# A nanobody against an archaeal Fe-S cluster assembly protein

A tyrosine on one of the target's helices, flanked by a leucine and a lysine, marks the site studied here. The target is an archaeal SUF system NifU family Fe-S cluster assembly protein, and the binder is a 118-residue nanobody. All structures and binding outcomes here are computed predictions, with no measured affinities behind them.

Target sequence: MTDSEMQIQVILDHYKDPRNYGEIKNETVSITEANPVCGDTLHFSLLIEGGILADIKFMGQGCSISQASASMLTESVKGKQVSWIKKLKPEFVLEMIGIELGPAREKCALLSYNTLMKALKPYE

Starting nanobody: QVQLQESGGGLVQAGGSLRLSCAASGTSVSSYFMGWYRQAPGKERELVAGIMPGGSTGYADSVKSRFTISRDNAKNTVYLQMNSLKPEDTAVYYCAAIDLDDLAKEYWGQGTQVTVSS

Predicted complex (target, then binder):
């Protein structure tokens, strides 16, 4: 685990070079959520095969922290069992970000988590 | 509009000390993540020390305990105290300000050369 202030470089990398950016054609489910405080939006496209998150892509606009968070989260959960992903708690994302955020920026970071959990809710 | 000016670089013998200054204008240093980066010839730029708006600090392992970042809000200036300098610390040192509300907004100084002779 890197020093939290040095973690800013990881966040910037994910913002500037986002992983899993785009849309999936023939997706199982897609969802768009917004953060009303910041006006951020986040769109996830998921491909679920045999209880596995086989592919995930995101697009979004707004807060840079929400975009970086989506890049990091999608990279972490791609290829994992849906049942395992559904057990993740918000702290998983906050620890993945790894720097201290104020309450408003925490909401930006958690948009990715909330969007993913809503998309997965009807699946096992 | 936001401008950062580094100063305090120079030639120093190994084991010596230098204090770098980064004077800011067009914004407050307390509003941004402020970082000192360095780039040696043939190497990529690396973050060596940073200070968050709330005042918490962090350091690269290679400089931990030898370098100290600090901030003087009244002078709108960020400092890097560099002690026990080694030849491998030789680099151009850059001050940067990063807006945590918009990560696309990065501001960079022109750099100051630090050379540590053996």
């Amino acid at each position: 685990m890197t020093d939290s202030e040095m973690q800013i470089q990881v966040i910037l990398d994910h913002y500037k070079d986002p992983r899993n950016y785009g849309e999936i054609k023939n997706e199982t489910v897609s969802i768009t959520e917004a953060n009303p405080v910041c006006g951020d939006t986040l769109h996830f496209s998921l491909l679920i095969e045999g209880g596995i998150l086989a592919d995930i892509k995101f697009m979004g606009q707004g807060c840079s922290i929400s975009q970086a968070s989506a890049s990091m989260l999608t990279e972490s959960v791609k290829g994992k069992q849906v049942s395992w992903i559904k057990k993740l708690k918000p702290e998983f994302v906050l620890e993945m970000i790894g720097i201290e955020l104020g309450p408003a920026r925490e909401k930006c970071a958690l948009l990715s988590y909330n969007t993913l959990m809503k998309a997965l809710k009807p699946y096992e | 509009q936001v401008q950062l000016q580094e100063s305090g670089g120079g030639l120093v013998q190994a084991g010596g000390s230098l204090r770098l200054s980064c004077a800011a204008s067009g914004t407050s240093v307390s509003s941004y993540f402020m970082g000192w980066y360095r780039q040696a010839p043939g190497k990529e730029r690396e973050l060596v020390a940073g200070i968050m708006p709330g005042g918490s600090t962090g350091y690269a392992d290679s400089v931990k305990s030898r370098f100290t970042i600090s901030r003087d809000n009244a002078k709108n200036t960020v400092y890097l105290q560099m002690n026990s300098l080694k030849p491998e610390d030789t680099a151009v040192y850059y001050c940067a300000a990063i807006d945590l509300d918009d990560l696309a907004k990065e501001y960079w100084g022109q750099g100051t050369q630090v050379t540590v002779s053996s």

Residues are numbered sequentially along each chain, without an antibody numbering scheme. Mutations are always in the binder, and each design is compared with the baseline, the best design so far.

At the start, the binder's CDR3 lies against target L12, Y15 and S64 and forms salt bridges with target K16 and R105. CDR1 meets target I8, CDR2 meets target E5 and I99, and the framework rests on target M6 and Q9.

## CDR2 and the charged residues of CDR3

What do G50->E in CDR2 and E106->Y in CDR3 do together? The modelled interaction gets much weaker, and no reliable pose emerges. Binder G50 only grazes target E5, so glutamate there may bring like charges together. Tyrosine also cannot replace the salt bridge from binder E106 to target K16.

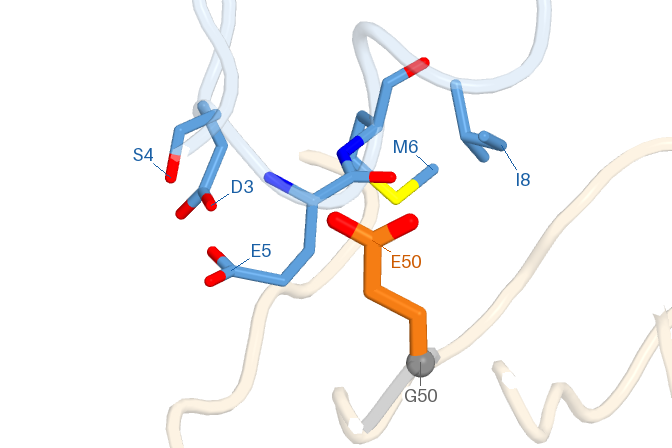
G50->E overlaid on the earlier pose near target E5, M6 and I8, with the old side chain gray, the new one orange and target residues blue. Only one of the repeated predictions is pictured each time, with dashes for its possible hydrogen bonds; the text counts only contacts that most of the models share.

How does the binder fare with G58->F and E106->K? The pair is expected to reduce affinity sharply, leaving the pose uncertain. Binder G58 lies lightly against target D3, E5 and M6, where a rigid ring may not fit. Lysine at 106 would face target K16 with a repelling charge.

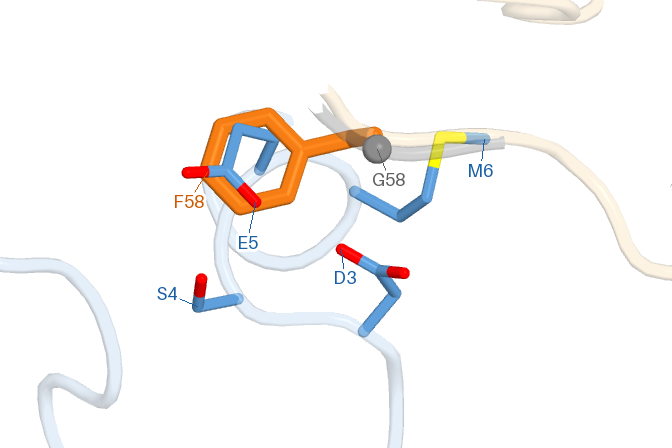
G58->F overlaid on the earlier pose beside target D3, S4, E5 and M6.

What follows from D101->L and A104->G, both in CDR3? They are predicted to be very harmful, with no dependable pose. Leucine cannot keep the salt bridge from binder D101 to target R105, and glycine removes the methyl group resting on target Y15. Either loss could matter.

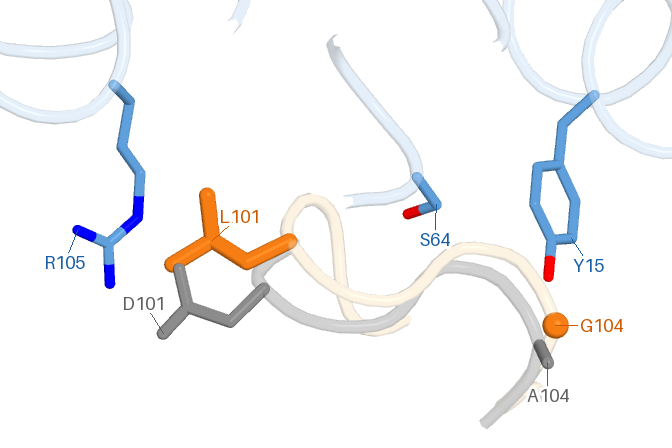
D101->L and A104->G with target Y15, S64 and R105.

## CDR1 and the edges of the interface

What happens with T57->V in CDR2 and D102->W in CDR3? The modelled interaction weakens greatly and the binder has no settled placement. Binder T57 only brushes target D3 and E5, as D102 does target Y15 and S64. Such faint contacts explain little, though tryptophan's bulk might disturb the loop.

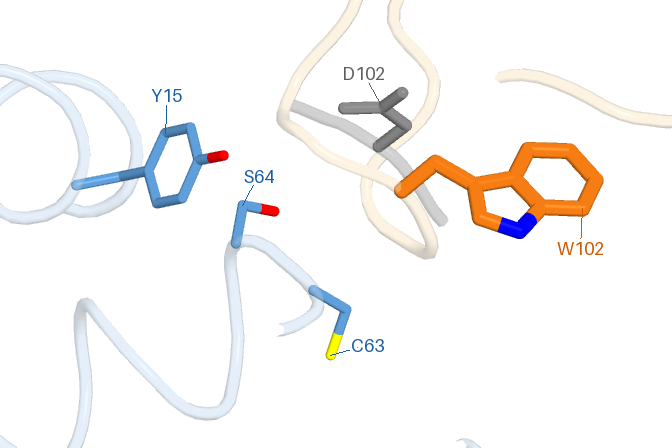
D102->W beside target Y15, C63 and S64.

What about F33->S in CDR1 with T57->G? Affinity is expected to fall steeply, and the pose becomes unreliable. Binder F33 covers target I8, a hydrophobic contact that a small polar serine is unlikely to replace. Glycine at 57 may also loosen CDR2.

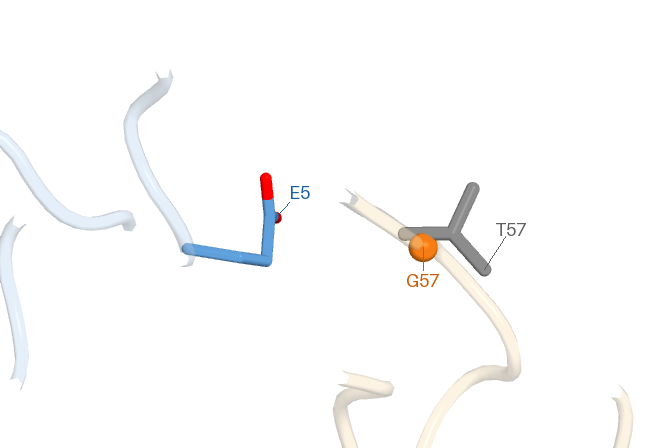
T57->G overlaid on the earlier pose near target E5.

How do Y59->F in CDR2 and E106->G compare with the baseline? They are predicted to do considerable harm, and no clear pose results. Binder Y59, which hardly reaches target D3 and M6, loses only a hydroxyl. Glycine at 106 forfeits the salt bridge to target K16, a plausible cause that this pair cannot isolate.

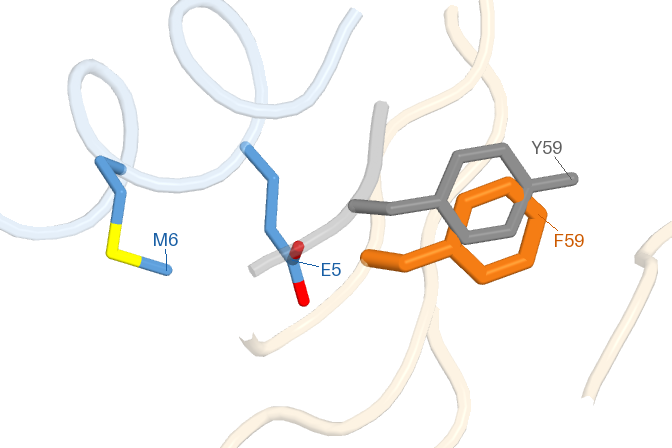
Y59->F near target E5 and M6.

What do tyrosines bring in G58->Y and D102->Y? The modelled interaction is far weaker, without a trustworthy pose. Binder G58 sits at the edge of target M6, and D102 at the edge of target S64. Both positions have now taken two different aromatic residues in poorly performing pairs, suggesting that at least one has little room for a ring.

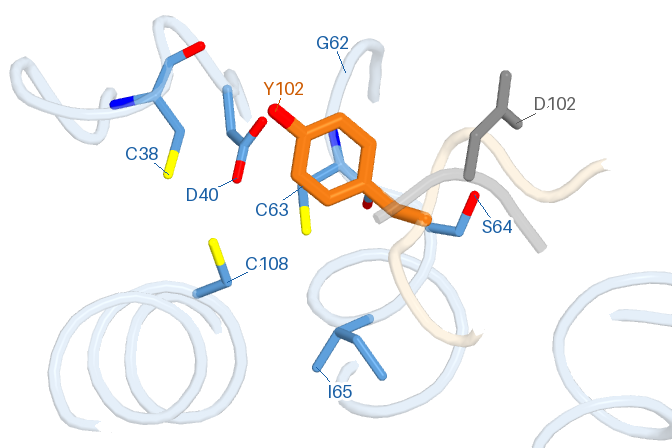
D102->Y overlaid on the earlier pose among target C38, D40, C63, S64 and C108.

What is the effect of G50->R and M52->A, both in CDR2? A large drop in affinity is expected, with no convincing pose. Arginine might seem a match for target E5, but it needs far more space than glycine. Alanine meanwhile removes most of the side chain that binder M52 lays against target E5 and I99.

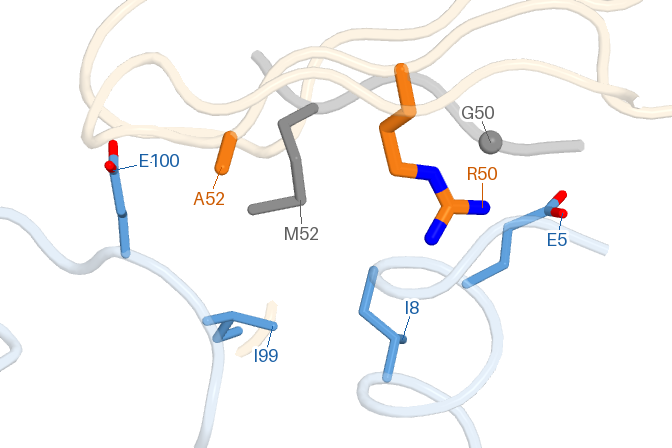
M52->A and G50->R with target E5, I8, I99 and E100.

Where do F33->H and L100->Y in CDR3 lead? The combination is predicted to be strongly harmful, and its pose is unresolved. Histidine keeps a ring but offers target I8 a more polar partner. Tyrosine may be too bulky where binder L100 leans on target R105. The starting nanobody remains the baseline.

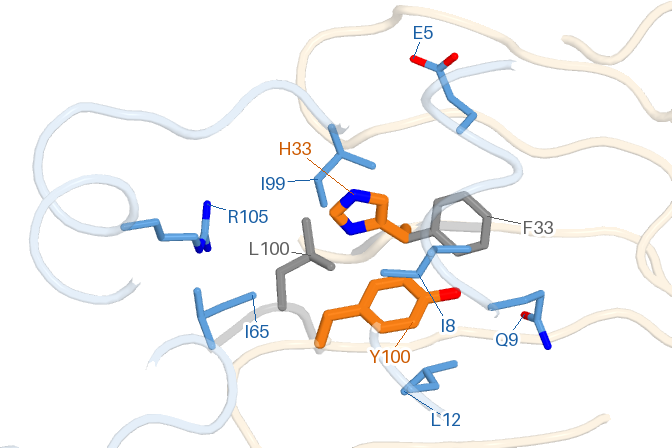
L100->Y and F33->H overlaid on the earlier pose, with target I8, L12, I65 and R105.

## CDR2 between the target's M6 and E100

What comes of G54->S and G58->M? The modelled interaction gets stronger, and this design becomes the baseline. Binder position 54, previously without a steady contact, now hydrogen-bonds to target E100. Binder M58 nestles against target M6 and I8, perhaps because its flexible chain fits where the rings tried earlier may not. Elsewhere, binder D61 gains contact with target D3, and binder M52 leaves target E5. Both mutations add contacts, so neither earns the credit alone.

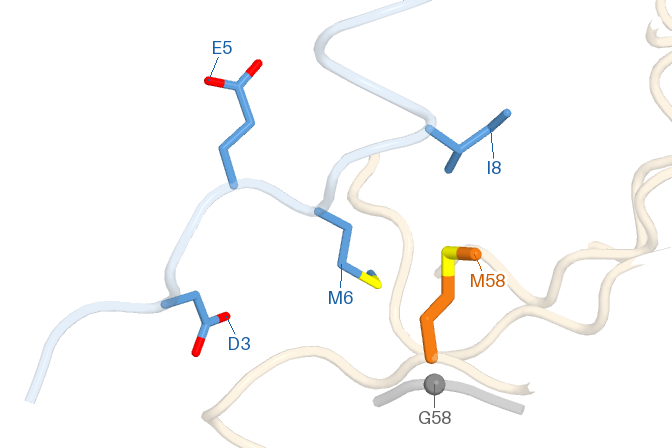
G58->M with target D3, E5, M6 and I8.

How do M52->L and A104->S affect this baseline? They are expected to enhance affinity, and both are carried forward. Binder L52 meets target I99 as methionine did, and binder S104 meets target Y15 as alanine did. Binder D61 loses its contact with target D3. These contacts do not account for the gain.

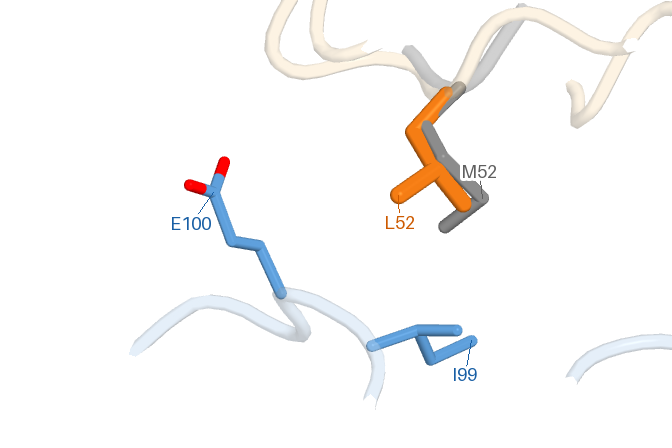
M52->L beside target I99 and E100.

## CDR3 against the target's helices, with CDR2 partners

What happens when Y59->F is paired with L103->I? The result is predicted to be very harmful, so the baseline stays. Binder F59 still just skims target M6. Binder I103 keeps leucine's contacts with target L12, Y15 and S64, including the backbone hydrogen bond to S64. The contacts leave the loss unexplained, and either mutation could be responsible.

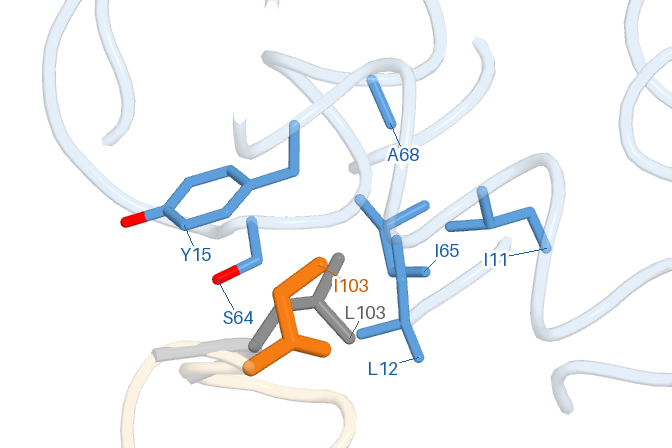
L103->I among target I11, L12, Y15, S64 and I65.

And what of L52->I with L103->M? Modelled binding strengthens, making this the new baseline. Binder I52 touches target E100 as well as I99. Binder M103 retains leucine's contacts and also reaches target I11 and I65, probably because its longer, unbranched chain extends further into this hydrophobic patch. Binder D101 gains a hydrogen bond with target S64, backbone to backbone, while binder S104 eases away from target Y15. The gain belongs to the pair.

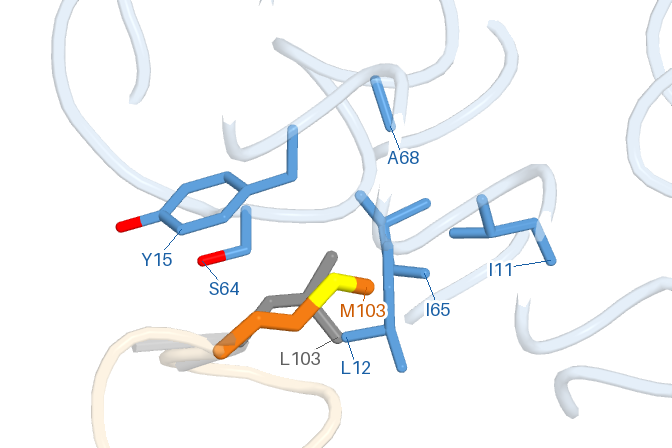
L103->M among target I11, L12, Y15, S64 and I65.

What do S104->R and E106->V change? They are expected to reduce affinity, and neither is kept. Binder R104 lies against target Y15, which serine now only grazes, but V106 has no steady partner in place of the salt bridge to target K16. The added contact seems not to repay the lost charge pair.

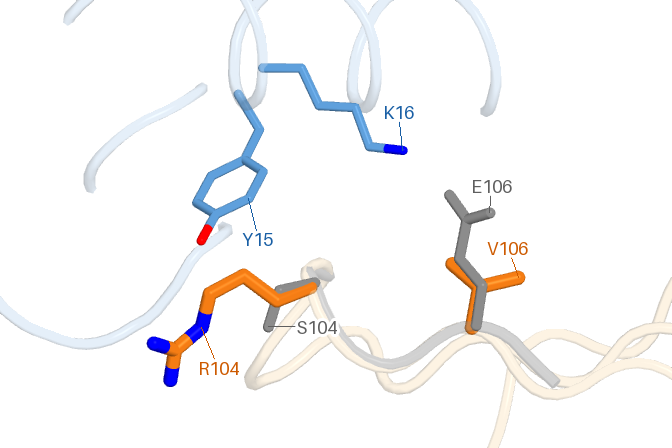
S104->R and E106->V with target Y15 and K16.

How does the design respond to I52->F and I98->L in CDR3? The modelled interaction becomes much weaker, with no reliable pose. A ring may crowd the spot where binder I52 meets target I99 and E100. Leucine keeps the size of binder I98 but shifts its branch, which could spoil the fit against target L12.

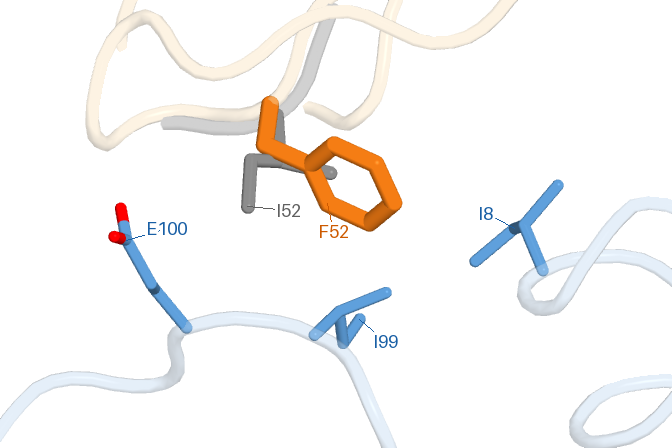
I52->F overlaid on the earlier pose near target I8, I99 and E100.

What results from M103->L with S104->G? The pair is predicted to be highly harmful and is not kept. Binder L103 holds target L12, Y15 and S64 but no longer reaches I11 or I65, and the backbone bond from binder D101 to target S64 disappears. Binder D61 picks up target S4. Glycine grazes target Y15 much as serine did, yet may loosen the loop, so leucine's shorter reach is only one possible cause.

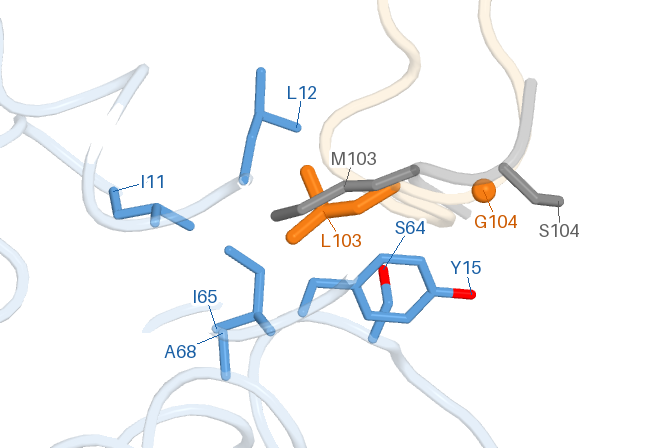
M103->L and S104->G with target I11, L12, Y15, S64 and I65.

## The whole interface

The best design carries M52->I, G54->S, G58->M, L103->M and A104->S. It has a confidently modelled interface and is predicted to bind far more strongly than the starting nanobody.

Final nanobody: QVQLQESGGGLVQAGGSLRLSCAASGTSVSSYFMGWYRQAPGKERELVAGIIPSGSTMYADSVKSRFTISRDNAKNTVYLQMNSLKPEDTAVYYCAAIDLDDMSKEYWGQGTQVTVSS

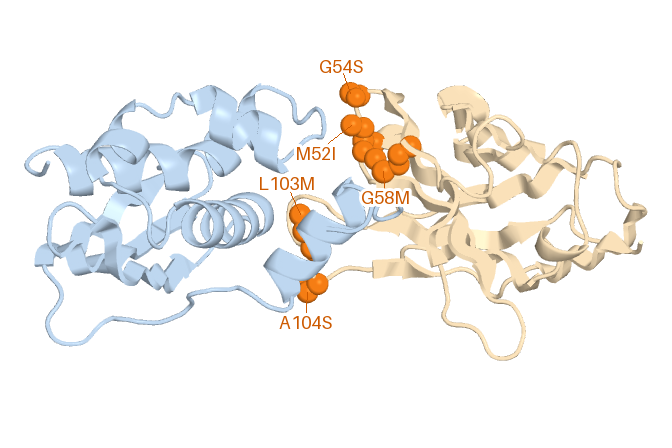
The final complex, with the target pale blue, the binder pale orange and side chains that differ from the start as orange spheres.

Because mutations always come in pairs, the preferences at single positions are inferences. The predictions favor hydrophobic cover for the target's nonpolar surface: binder F33 on target I8, L47 on target M6 and Q9, M58 on target M6 and I8, and I98 on target L12. They favor a medium-sized aliphatic residue at 52 against target I99, and a long, flexible methionine at 103 among target I11, L12, Y15 and I65.

Around that core, the predictions favor complementary polar groups. Binder S54 and S56 hydrogen-bond to target E100, and the CDR3 backbone bonds to target S64. Acidic side chains at binder 101 and 106 pair with target R105 and K16, with binder L100 also resting on R105.

The predictions disfavor designs that give up either salt bridge, put a charge at binder 50, make 33 more polar or place glycine at 104. They also disfavor those with aromatic rings at binder 52, 58, 100 or 102, or with Y59->F, although the partner mutation may share the blame in each case.